The binder covers a largely helical surface of a kinase from Actinomycetes, whose sequence here may be a single domain. An alanine-rich patch forms the middle of this surface, with larger nonpolar and aromatic side chains on one side and an acidic edge on the other.

Target sequence: MLVQICGLPGAGKSTLSAAIAGLTPSLTLRVDAIEGAMWKYGIPSEQSGIAAYSIMHAIAVPNLRRGQTVIADAVSGVAAARAGWVSTADAAGVPLRVIEVVCADADEHRRRVEQRANDLPGFTLPTWDEVQRTADEYEPRTDERLVIDSTRALGETVRQALDYLQLRAR

Starting minibinder, 66 residues: SVDMKDVQDFLDQGVRAFAEYKKDNPKPTDRQVSKFSQAFYAKHLGTAKRLGVTLFDLYMLFLANA

Modelled complex:
Amino acid sequence: MLVQICGLPGAGKSTLSAAIAGLTPSLTLRVDAIEGAMWKYGIPSEQSGIAAYSIMHAIAVPNLRRGQTVIADAVSGVAAARAGWVSTADAAGVPLRVIEVVCADADEHRRRVEQRANDLPGFTLPTWDEVQRTADEYEPRTDERLVIDSTRALGETVRQALDYLQLRAR
Amino acid sequence: SVDMKDVQDFLDQGVRAFAEYKKDNPKPTDRQVSKFSQAFYAKHLGTAKRLGVTLFDLYMLFLANA
């Protein structure tokens, strides 16, 4: 299956996706890791954002066709970007599952963005102002999805995600 | 079979339509590009489907021309 994990920067997407990948066989694709690799060599963000989603789709399709679960960790903030995951799942002949991660406490969200350690070579962490601009561009979702509040305990949110995905921990 | 010249002609049509859109919408936001892409895709749905051009393909094209 294709798992889209979406939400604002700093909301907790990568923490959740890493925890799921530690408990079940899956391929994790992080848009920030792909962009960081491009930025390291001077590719500007206007080009890297476009390229990163396309690269994720291109890697996802053949792996999904082999029966591999793929976790796509990206903001996916606008309808046309979200349609790309629908098209990817359709091309692979697999179901799409959507998990939207929110940080329901605005002060905690700001603190996470400002205090986050950078675990990705070449990636520049967004400032709070940049996250707020992303939030202004983030279209509210109305499609069928699991909404996870990352202010809850990680063990609880991981169990909720695995139940929604119908996956068993290894 | 799909002729790649027909695909390129369709994409060029999209780029021209987007250039007209930008005259009134300079430096469009991601939301604006997404909405333009959806409208263009819907207007040309039959052609887009016949040529194998997705909504996401158009969105990426228009972002590259923003």
């Amino acid at each position: 299956m294709l798992v889209q994990i979406c939400g604002l920067p700093g909301a907790g997407k990568s923490t959740l996706s890493a925890a799921i990948a530690g408990l079940t066989p899956s391929l994790t694709l992080r848009v920030d890791a792909i962009e960081g690799a491009m930025w390291k060599y001077g590719i500007p963000s206007e080009q890297s954002g476009i390229a990163a989603y396309s690269i994720m789709h291109a890697i996802a399709v053949p792996n999904l066709r082999r029966g591999q679960t793929v976790i796509a960790d990206a903001v996916s903030g606008v309808a046309a970007a979200r349609a790309g995951w629908v098209s990817t799942a359709d091309a692979a002949g697999v179901p799409l599952r959507v998990i939207e991660v929110v940080c329901a406490d605005a002060d905690e969200h700001r603190r996470r963005v400002e205090q986050r350690a950078n675990d990705l070579p070449g990636f520049t962490l967004p400032t709070w102002d940049e996250v707020q601009r992303t939030a202004d561009e983030y279209e509210p979702r109305t499609d069928e999805r699991l909404v996870i509040d990352s202010t809850r305990a990680l063990g609880e949110t991981v169990r909720q995600a695995l139940d929604y995905l119908q996956l068993r921990a290894r | 079979s799909v002729d790649m010249k027909d695909v390129q002609d369709f994409l060029d049509q999209g780029v021209r339509a987007f250039a007209e859109y930008k005259k009134d919408n300079p430096k469009p936001t991601d939301r604006q590009v997404s909405k333009f892409s959806q409208a263009f895709y819907a207007k040309h749905l039959g052609t887009a489907k016949r040529l194998g051009v997705t909504l996401f393909d158009l969105y990426m094209l228009f972002l590259a021309n923003a």

The binder's third helix lies against target Ile50, Tyr53, His57 and the patch around Ala80. Its second helix and the preceding loop reach target Val78, Glu137 and Glu139. All structures and outcomes are computed, so each verdict reflects a modelled interface rather than an experiment. Every swap is in the binder, and each variant is compared with the parent sequence, the best design up to that point.

## Variant 1

What does p.Tyr59Phe do in the third helix?

Result: It is predicted to stabilize the complex and is carried forward. Either ring rests against target Val78, Ala80 and Ala81, so the contacts alone do not explain the gain. This nonpolar patch may suit a ring without a hydroxyl, a group that is costly to bury unpaired.

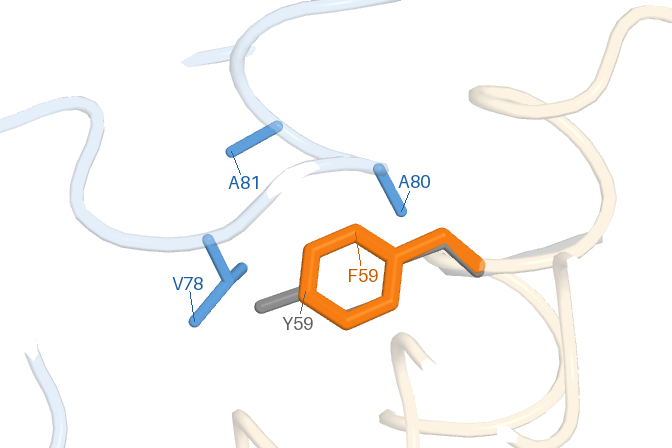
The p.Tyr59Phe swap, with the old side chain gray, the new one orange, and target Val78, Ala80 and Ala81 blue. Throughout, dashed lines are the polar contacts of just the one model drawn; a bond that most other predictions lack is treated as absent in the text.

## Variant 2

How do p.Asp30Asn, p.Arg31Ser and p.Ser34Asn, all in the second helix, affect the complex?

Result: They are predicted to destabilize it severely, and the parent sequence stays. In the parent, binder Arg31 forms a salt bridge with target Glu139 and hydrogen bonds with Asp136 and Glu137, while binder Ser34 bonds to the backbone of target Ala80. Losing these links could be responsible, but the variant cannot be placed reliably.

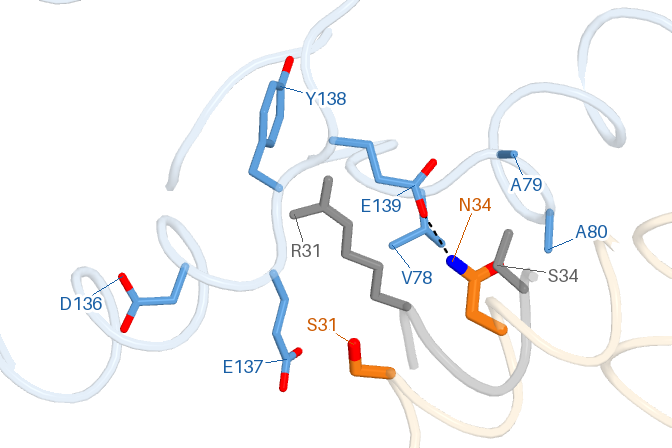
The p.Arg31Ser and p.Ser34Asn swaps near target Ala80, Asp136, Glu137 and Glu139.

## Variant 3

What follows from pairing p.Phe59Tyr with p.Met60Leu?

Result: The modelled interaction gets weaker, and neither swap is kept. Leucine, like methionine, touches target Ile50, and tyrosine keeps the ring's partners. Variant 1 points to the returning hydroxyl as a likely cost, while leucine's share is unknown.

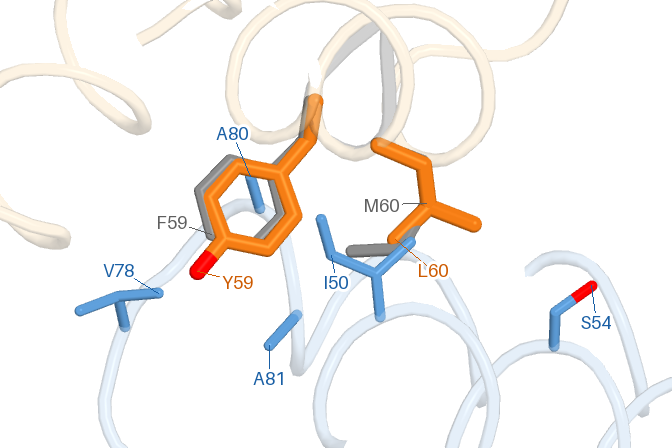
The p.Phe59Tyr and p.Met60Leu swaps beside target Ile50, Val78, Ala80 and Ala81.

## Variant 4

How does the binder fare with p.Asp30Lys and p.Met60Glu?

Result: The pair is predicted to strengthen binding and joins the parent sequence. Binder Asp30 only grazes target Val78 and Glu137, whereas Lys30 settles against that valine. Binder Glu60 retains the contact with target Ile50 and adds a hydrogen bond to Ser54.

Elsewhere, binder Phe56 and Phe59 now reach target Ile50, and binder Ser34 bonds to the backbone of target Ala79. The new bonds and a positive charge near the acidic edge may both contribute, but the swaps are not tested separately.

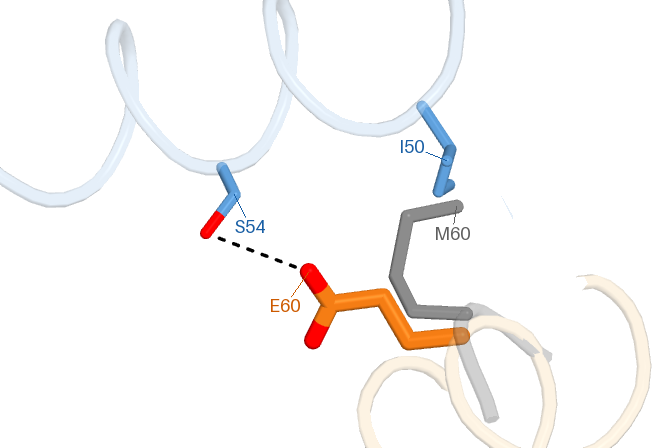
The p.Met60Glu swap with target Ile50 and Ser54.

## Variant 5

What happens with p.Lys30Leu, p.Ser34Asp and p.Phe59Tyr?

Result: This set is expected to hurt and is dropped. Binder Leu30 lacks lysine's contact with target Val78, and the ring at 59 loses target Ala81. Binder Asp34 preserves serine's backbone hydrogen bonds, while binder Arg31 trades packing against target Val78 and Glu139 for a salt bridge to the latter. The lost packing may outweigh new contacts with target Ala79.

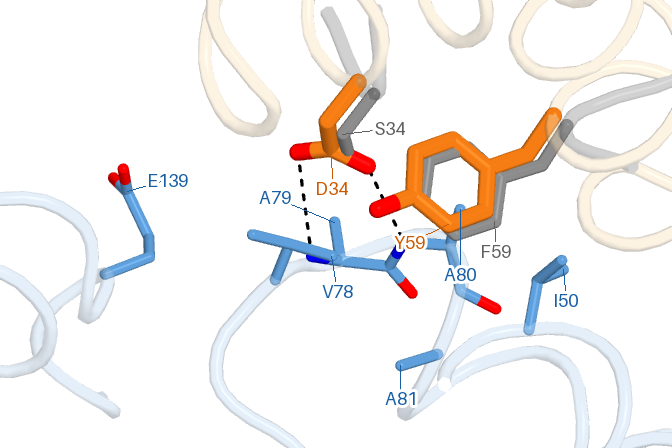
The p.Ser34Asp and p.Phe59Tyr swaps around target Val78, Ala79, Ala80 and Ala81.

## Variant 6

What is the effect of p.Lys30Ala, p.Phe56Asp and p.Glu60Ile?

Result: They are predicted to be highly damaging and are discarded. The parent's Phe56 nestles among target Ile50, Tyr53, His57, Ala81 and Gly84, where a small, charged aspartate probably fits poorly. Isoleucine also cannot supply glutamate's hydrogen bond to target Ser54. With no dependable model of the new complex, these reasons remain inferences.

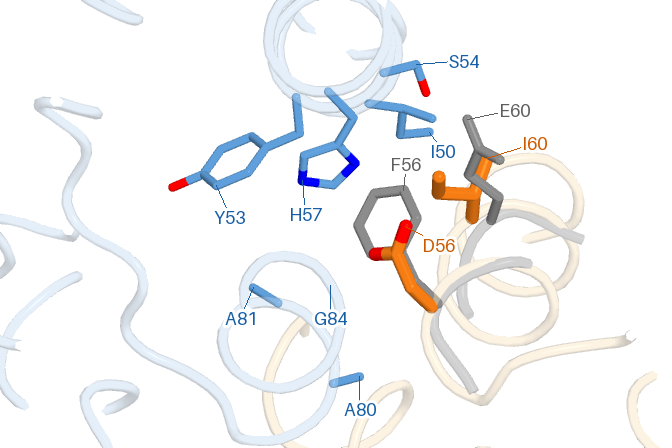
The p.Phe56Asp and p.Glu60Ile swaps near target Ile50, Tyr53, Ser54 and His57.

## Variant 7

How does the third helix respond to p.Phe56Tyr, p.Phe59Leu and p.Glu60Asp?

Result: The modelled interaction gets much weaker, so the parent sequence stands. All three original residues touch target Ile50, but the variant's position on the target is uncertain. Although each swap is chemically conservative, adding a hydroxyl, removing a ring and shortening an acid may together spoil a close fit.

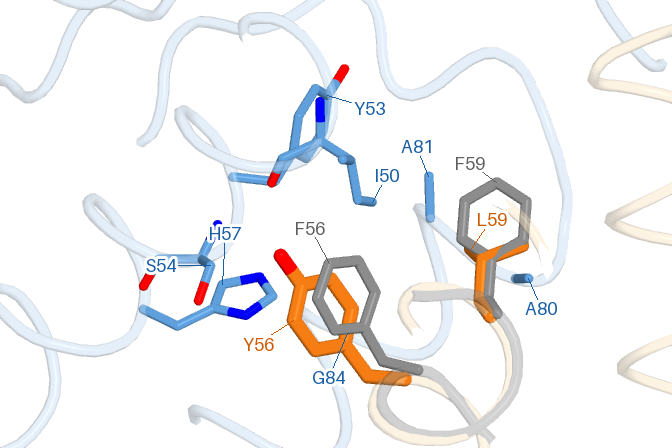
The p.Phe56Tyr and p.Phe59Leu swaps, overlaid on the parent's pose, with target Ile50, Tyr53, His57 and Ala81.

## Variant 8

What comes of combining p.Ser34Phe and p.Phe59Tyr?

Result: The combination is predicted to weaken binding sharply and is set aside. Binder Ser34 sits close enough to hydrogen-bond with the backbone of target Ala79 and Ala80. Phenylalanine has no hydroxyl and is far bulkier, which plausibly adds to the cost of Tyr59, though no trustworthy arrangement emerges to confirm it.

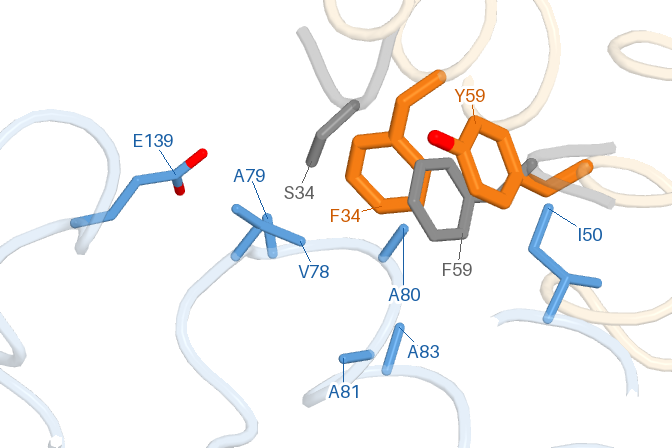
The p.Ser34Phe and p.Phe59Tyr swaps beside target Val78, Ala79, Ala80 and Ala81.

## Variant 9

What does p.Thr29Arg do in the loop before the second helix?

Result: It is predicted to be tolerated, with essentially no change, and is not adopted. A salt bridge replaces threonine's hydrogen bond to target Glu137, while binder Arg31 loses contact with target Val78. These changes may roughly cancel.

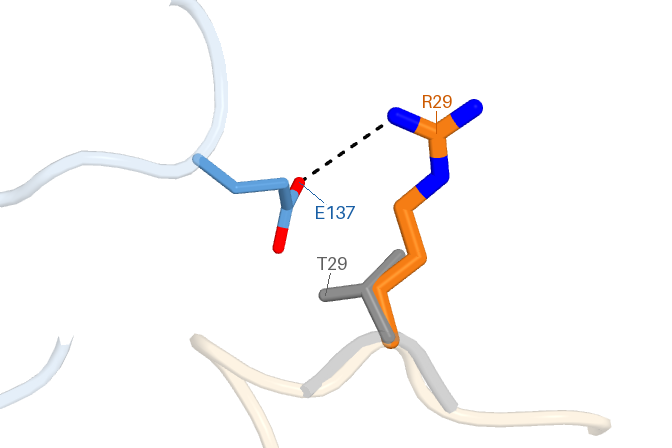
The p.Thr29Arg swap next to target Glu137.

## Variant 10

How do p.Arg31Leu, p.Gln38Val and p.Gly46Asp play out in the second helix?

Result: They are predicted to be advantageous, and all are carried forward. Binder Leu31 gives up arginine's hydrogen bonds to target Asp136 and Glu137 but still lies against Val78, Glu137 and Glu139, suggesting that packing matters more here than polar bonds. Binder residue 38 only skims target Ala79 in either form, and residue 46 has no lasting target contact. No swap can be credited alone.

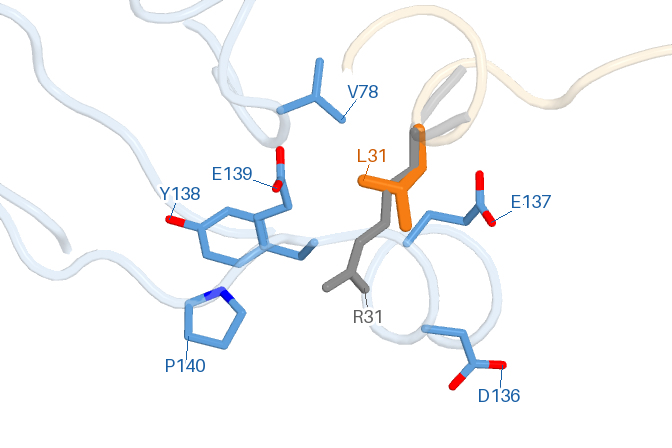
The p.Arg31Leu swap with target Val78, Asp136, Glu137 and Glu139.

## Variant 11

What happens when p.Phe56Asn accompanies p.Phe59Trp?

Result: The swaps are expected to hurt badly, and the parent sequence is retained. Its phenylalanines share target Ile50 and Ala81 as partners. Asparagine may leave that nonpolar surface poorly covered while tryptophan crowds it, but the variant's contacts cannot be read with confidence.

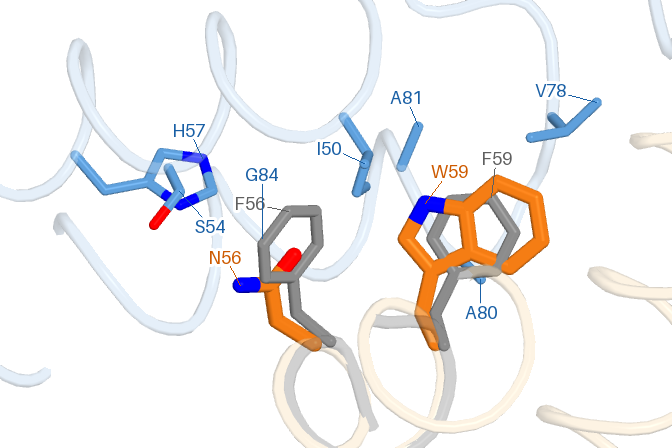
The p.Phe56Asn and p.Phe59Trp swaps, superimposed on the parent's pose, near target Ile50, His57, Val78 and Ala81.

## Variant 12

What is the effect of p.Asp24Glu in the first helix?

Result: The modelled interaction stays about the same, and the parent sequence keeps Asp24. Neither acid makes a persistent contact with the target, so lengthening the side chain while keeping its charge probably matters little.

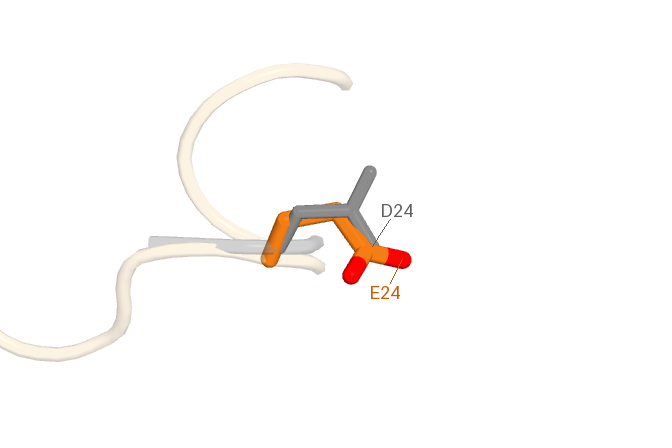
The p.Asp24Glu swap, with no target residue near enough to draw.

## Variant 13

How does the binder fare with p.Gly14Ala and p.Thr29Arg?

Result: The pair is expected to help and enters the parent sequence. Binder Arg29 again replaces a hydrogen bond to target Glu137 with a salt bridge, while residue 14 has no steady target partner. Alanine favors helices more than glycine does and may firm up the first helix. Arginine's neutral showing in variant 9 fits this idea, but that parent differs, so the credit is uncertain.

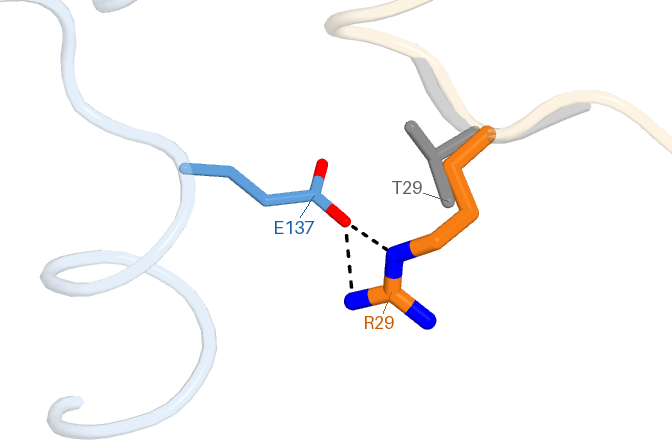
The p.Thr29Arg swap and target Glu137.

## Variant 14

What follows from p.Leu31Ile, p.Ser34Asp and p.Phe59Leu?

Result: They are predicted to destabilize the complex greatly and are not kept. All three parent residues touch target Val78, and reshaping them together may disrupt the fit around it, although the variant has no reliable placement. Binder Asp34 preserves its position's hydrogen bonds in variant 5, so it need not be the main cause.

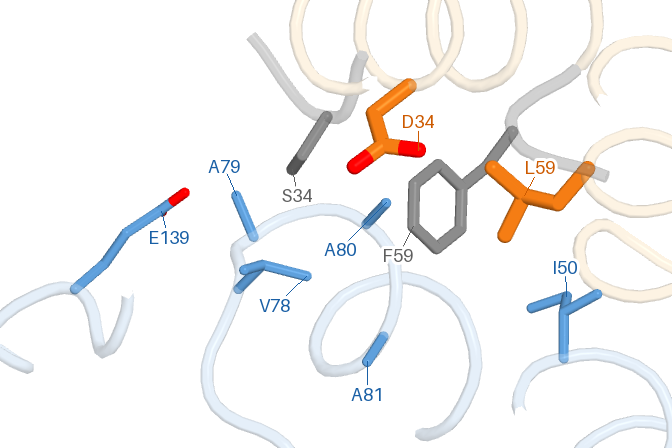
The p.Phe59Leu and p.Ser34Asp swaps near target Ile50, Val78, Ala79 and Ala80.

## Variant 15

What does p.Phe56Ile do on its own?

Result: It is predicted to weaken binding drastically, so Phe56 stays. The ring spans target Ile50, Tyr53, His57, Ala81 and Gly84, and with isoleucine no convincing complex emerges. Being nonpolar seems insufficient here: a flat ring can probably lie over the target's glycine and reach its aromatic neighbors in a way that a short, branched chain cannot.

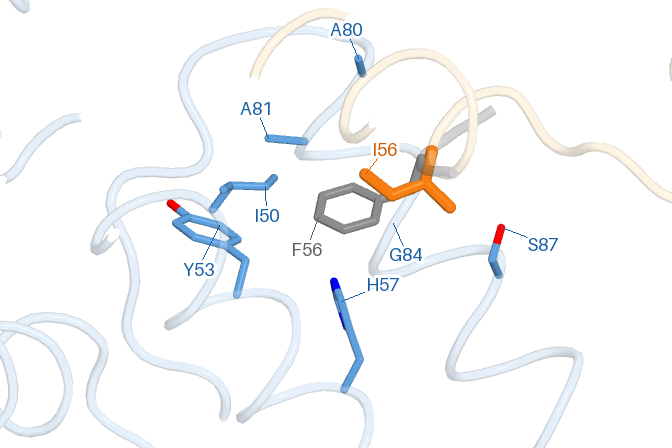
The p.Phe56Ile swap among target Ile50, Tyr53, His57, Ala81 and Gly84.

## Variant 16

How do p.Leu31Arg and p.Phe59Tyr affect the interface?

Result: The modelled interaction gets weaker, and the parent sequence is unchanged. Binder Arg31 gains a salt bridge to target Glu139 and a backbone hydrogen bond to Glu137, but leaves Val78. Tyrosine keeps the ring's partners. Binder Lys30 also loses target Val78, and binder Glu60 loses its bond to target Ser54. The new polar links apparently fail to compensate.

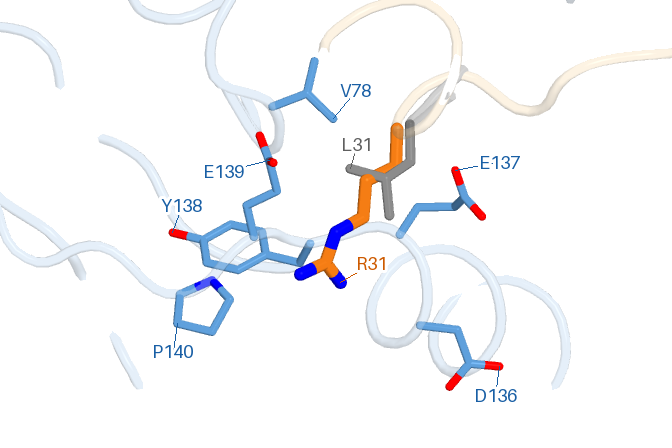
The p.Leu31Arg swap beside target Val78, Glu137 and Glu139.

## Variant 17

What if p.Leu31Arg and p.Phe59Tyr come with p.Glu60Leu?

Result: This set is predicted to be severely damaging and is dropped. Binder Leu60 touches target Ile50 but cannot hydrogen-bond to Ser54. The binder's rings at 56 and 59 lose target Ile50, and its residues 30 and 31 lose target Val78. Only Leu60 distinguishes this from variant 16, so the larger drop suggests that glutamate helps seat the third helix.

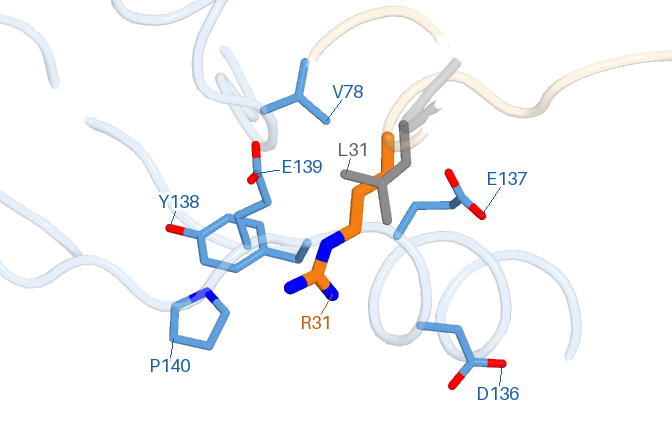
The p.Leu31Arg swap with target Val78 and Asp136 through Pro140.

## Variant 18

What comes of p.Arg29Thr together with p.Leu31Arg?

Result: The pair is expected to hurt, and neither swap is adopted. Binder Thr29 offers target Glu137 a hydrogen bond in place of the salt bridge. Binder Arg31 keeps leucine's partners and adds hydrogen bonds to target Asp136 and Glu137, so the contacts do not readily explain the decline. Given variant 9, position 31 seems the likelier cause, perhaps because a flexible arginine is costly to hold still.

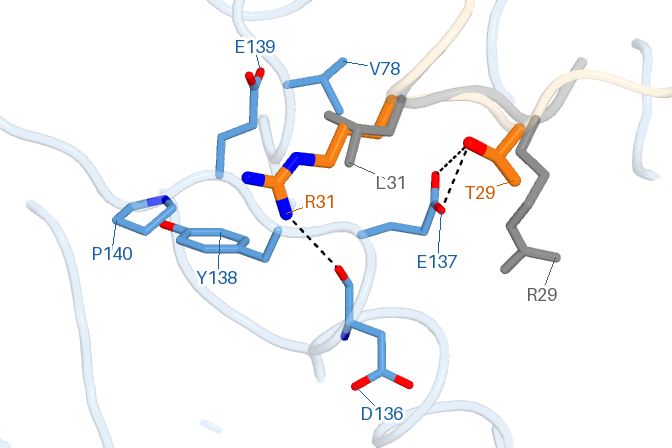
The p.Leu31Arg and p.Arg29Thr swaps near target Val78, Asp136, Glu137 and Glu139.

## Variant 19

What happens with p.Leu31Asp, p.Ser37Asp and p.Phe59Trp?

Result: They are predicted to destabilize the complex strongly, and the parent sequence stays. The binder shifts, and its Asp31 merely brushes target Glu139, possibly repelled by the acidic edge. Binder residue 37, in the second helix, grazes target Ala80 as before. Binder Trp59 still covers target Val78, Ala80 and Ala81, but the rings at 56 and 59 lose target Ile50, and binder Lys30 loses target Val78. Both charge and bulk may contribute.

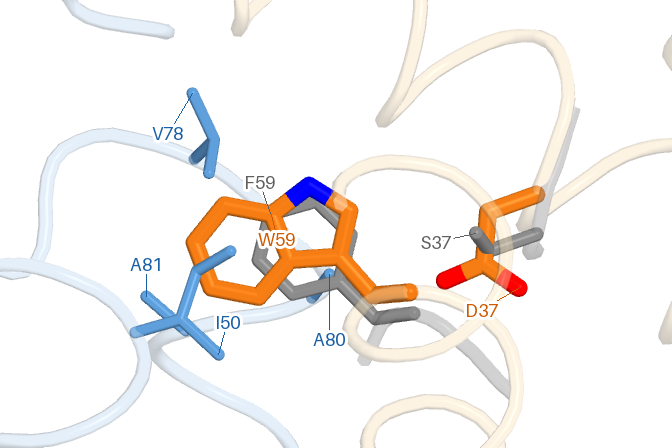
The p.Phe59Trp and p.Ser37Asp swaps with target Ile50, Val78, Ala80 and Ala81.

## The resulting design

The best design is variant 13, which is predicted to bind far better than the start, with a confidently modelled interface. It carries p.Gly14Ala, p.Thr29Arg, p.Asp30Lys, p.Arg31Leu, p.Gln38Val, p.Gly46Asp, p.Tyr59Phe and p.Met60Glu.

Final sequence: SVDMKDVQDFLDQAVRAFAEYKKDNPKPRKLQVSKFSVAFYAKHLDTAKRLGVTLFDLFELFLANA

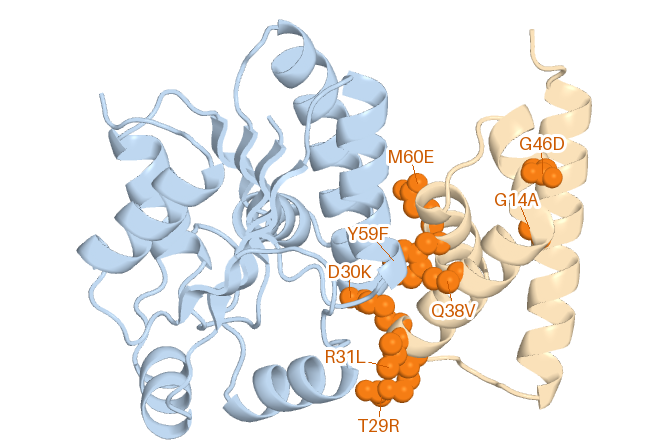
The final complex, with the target pale blue, the binder pale orange, and side chains that differ from the start as orange spheres.

## What this target wants from a binder

The predictions favor phenylalanine at binder positions 56 and 59. The first lies by target Tyr53, His57 and Gly84, the second covers Val78 and Ala80, and both reach Ile50 and Ala81. Binder Thr54, Leu55 and Leu63 extend this surface but are never varied.

Around that core, the favored designs have a small serine at 34 that bonds to the backbone of target Ala79 and Ala80, and a glutamate at 60 that touches target Ile50 while bonding to Ser54. Toward the acidic edge, they use Lys30 and Leu31 to cover target Val78, with arginine or threonine at 29 to meet target Glu137. The preferences at 30, 31 and 34 rest on combined swaps and are less certain.

The predictions argue most directly against isoleucine at 56, tyrosine at 59 and leucine in place of Glu60. They also disfavor combinations containing polar residues at 56, leucine or tryptophan at 59, larger residues at 34, or charged residues at 31. Extra salt bridges and hydrogen bonds do not reliably improve predicted binding, and the favored designs preserve close packing around target Ile50 and Val78.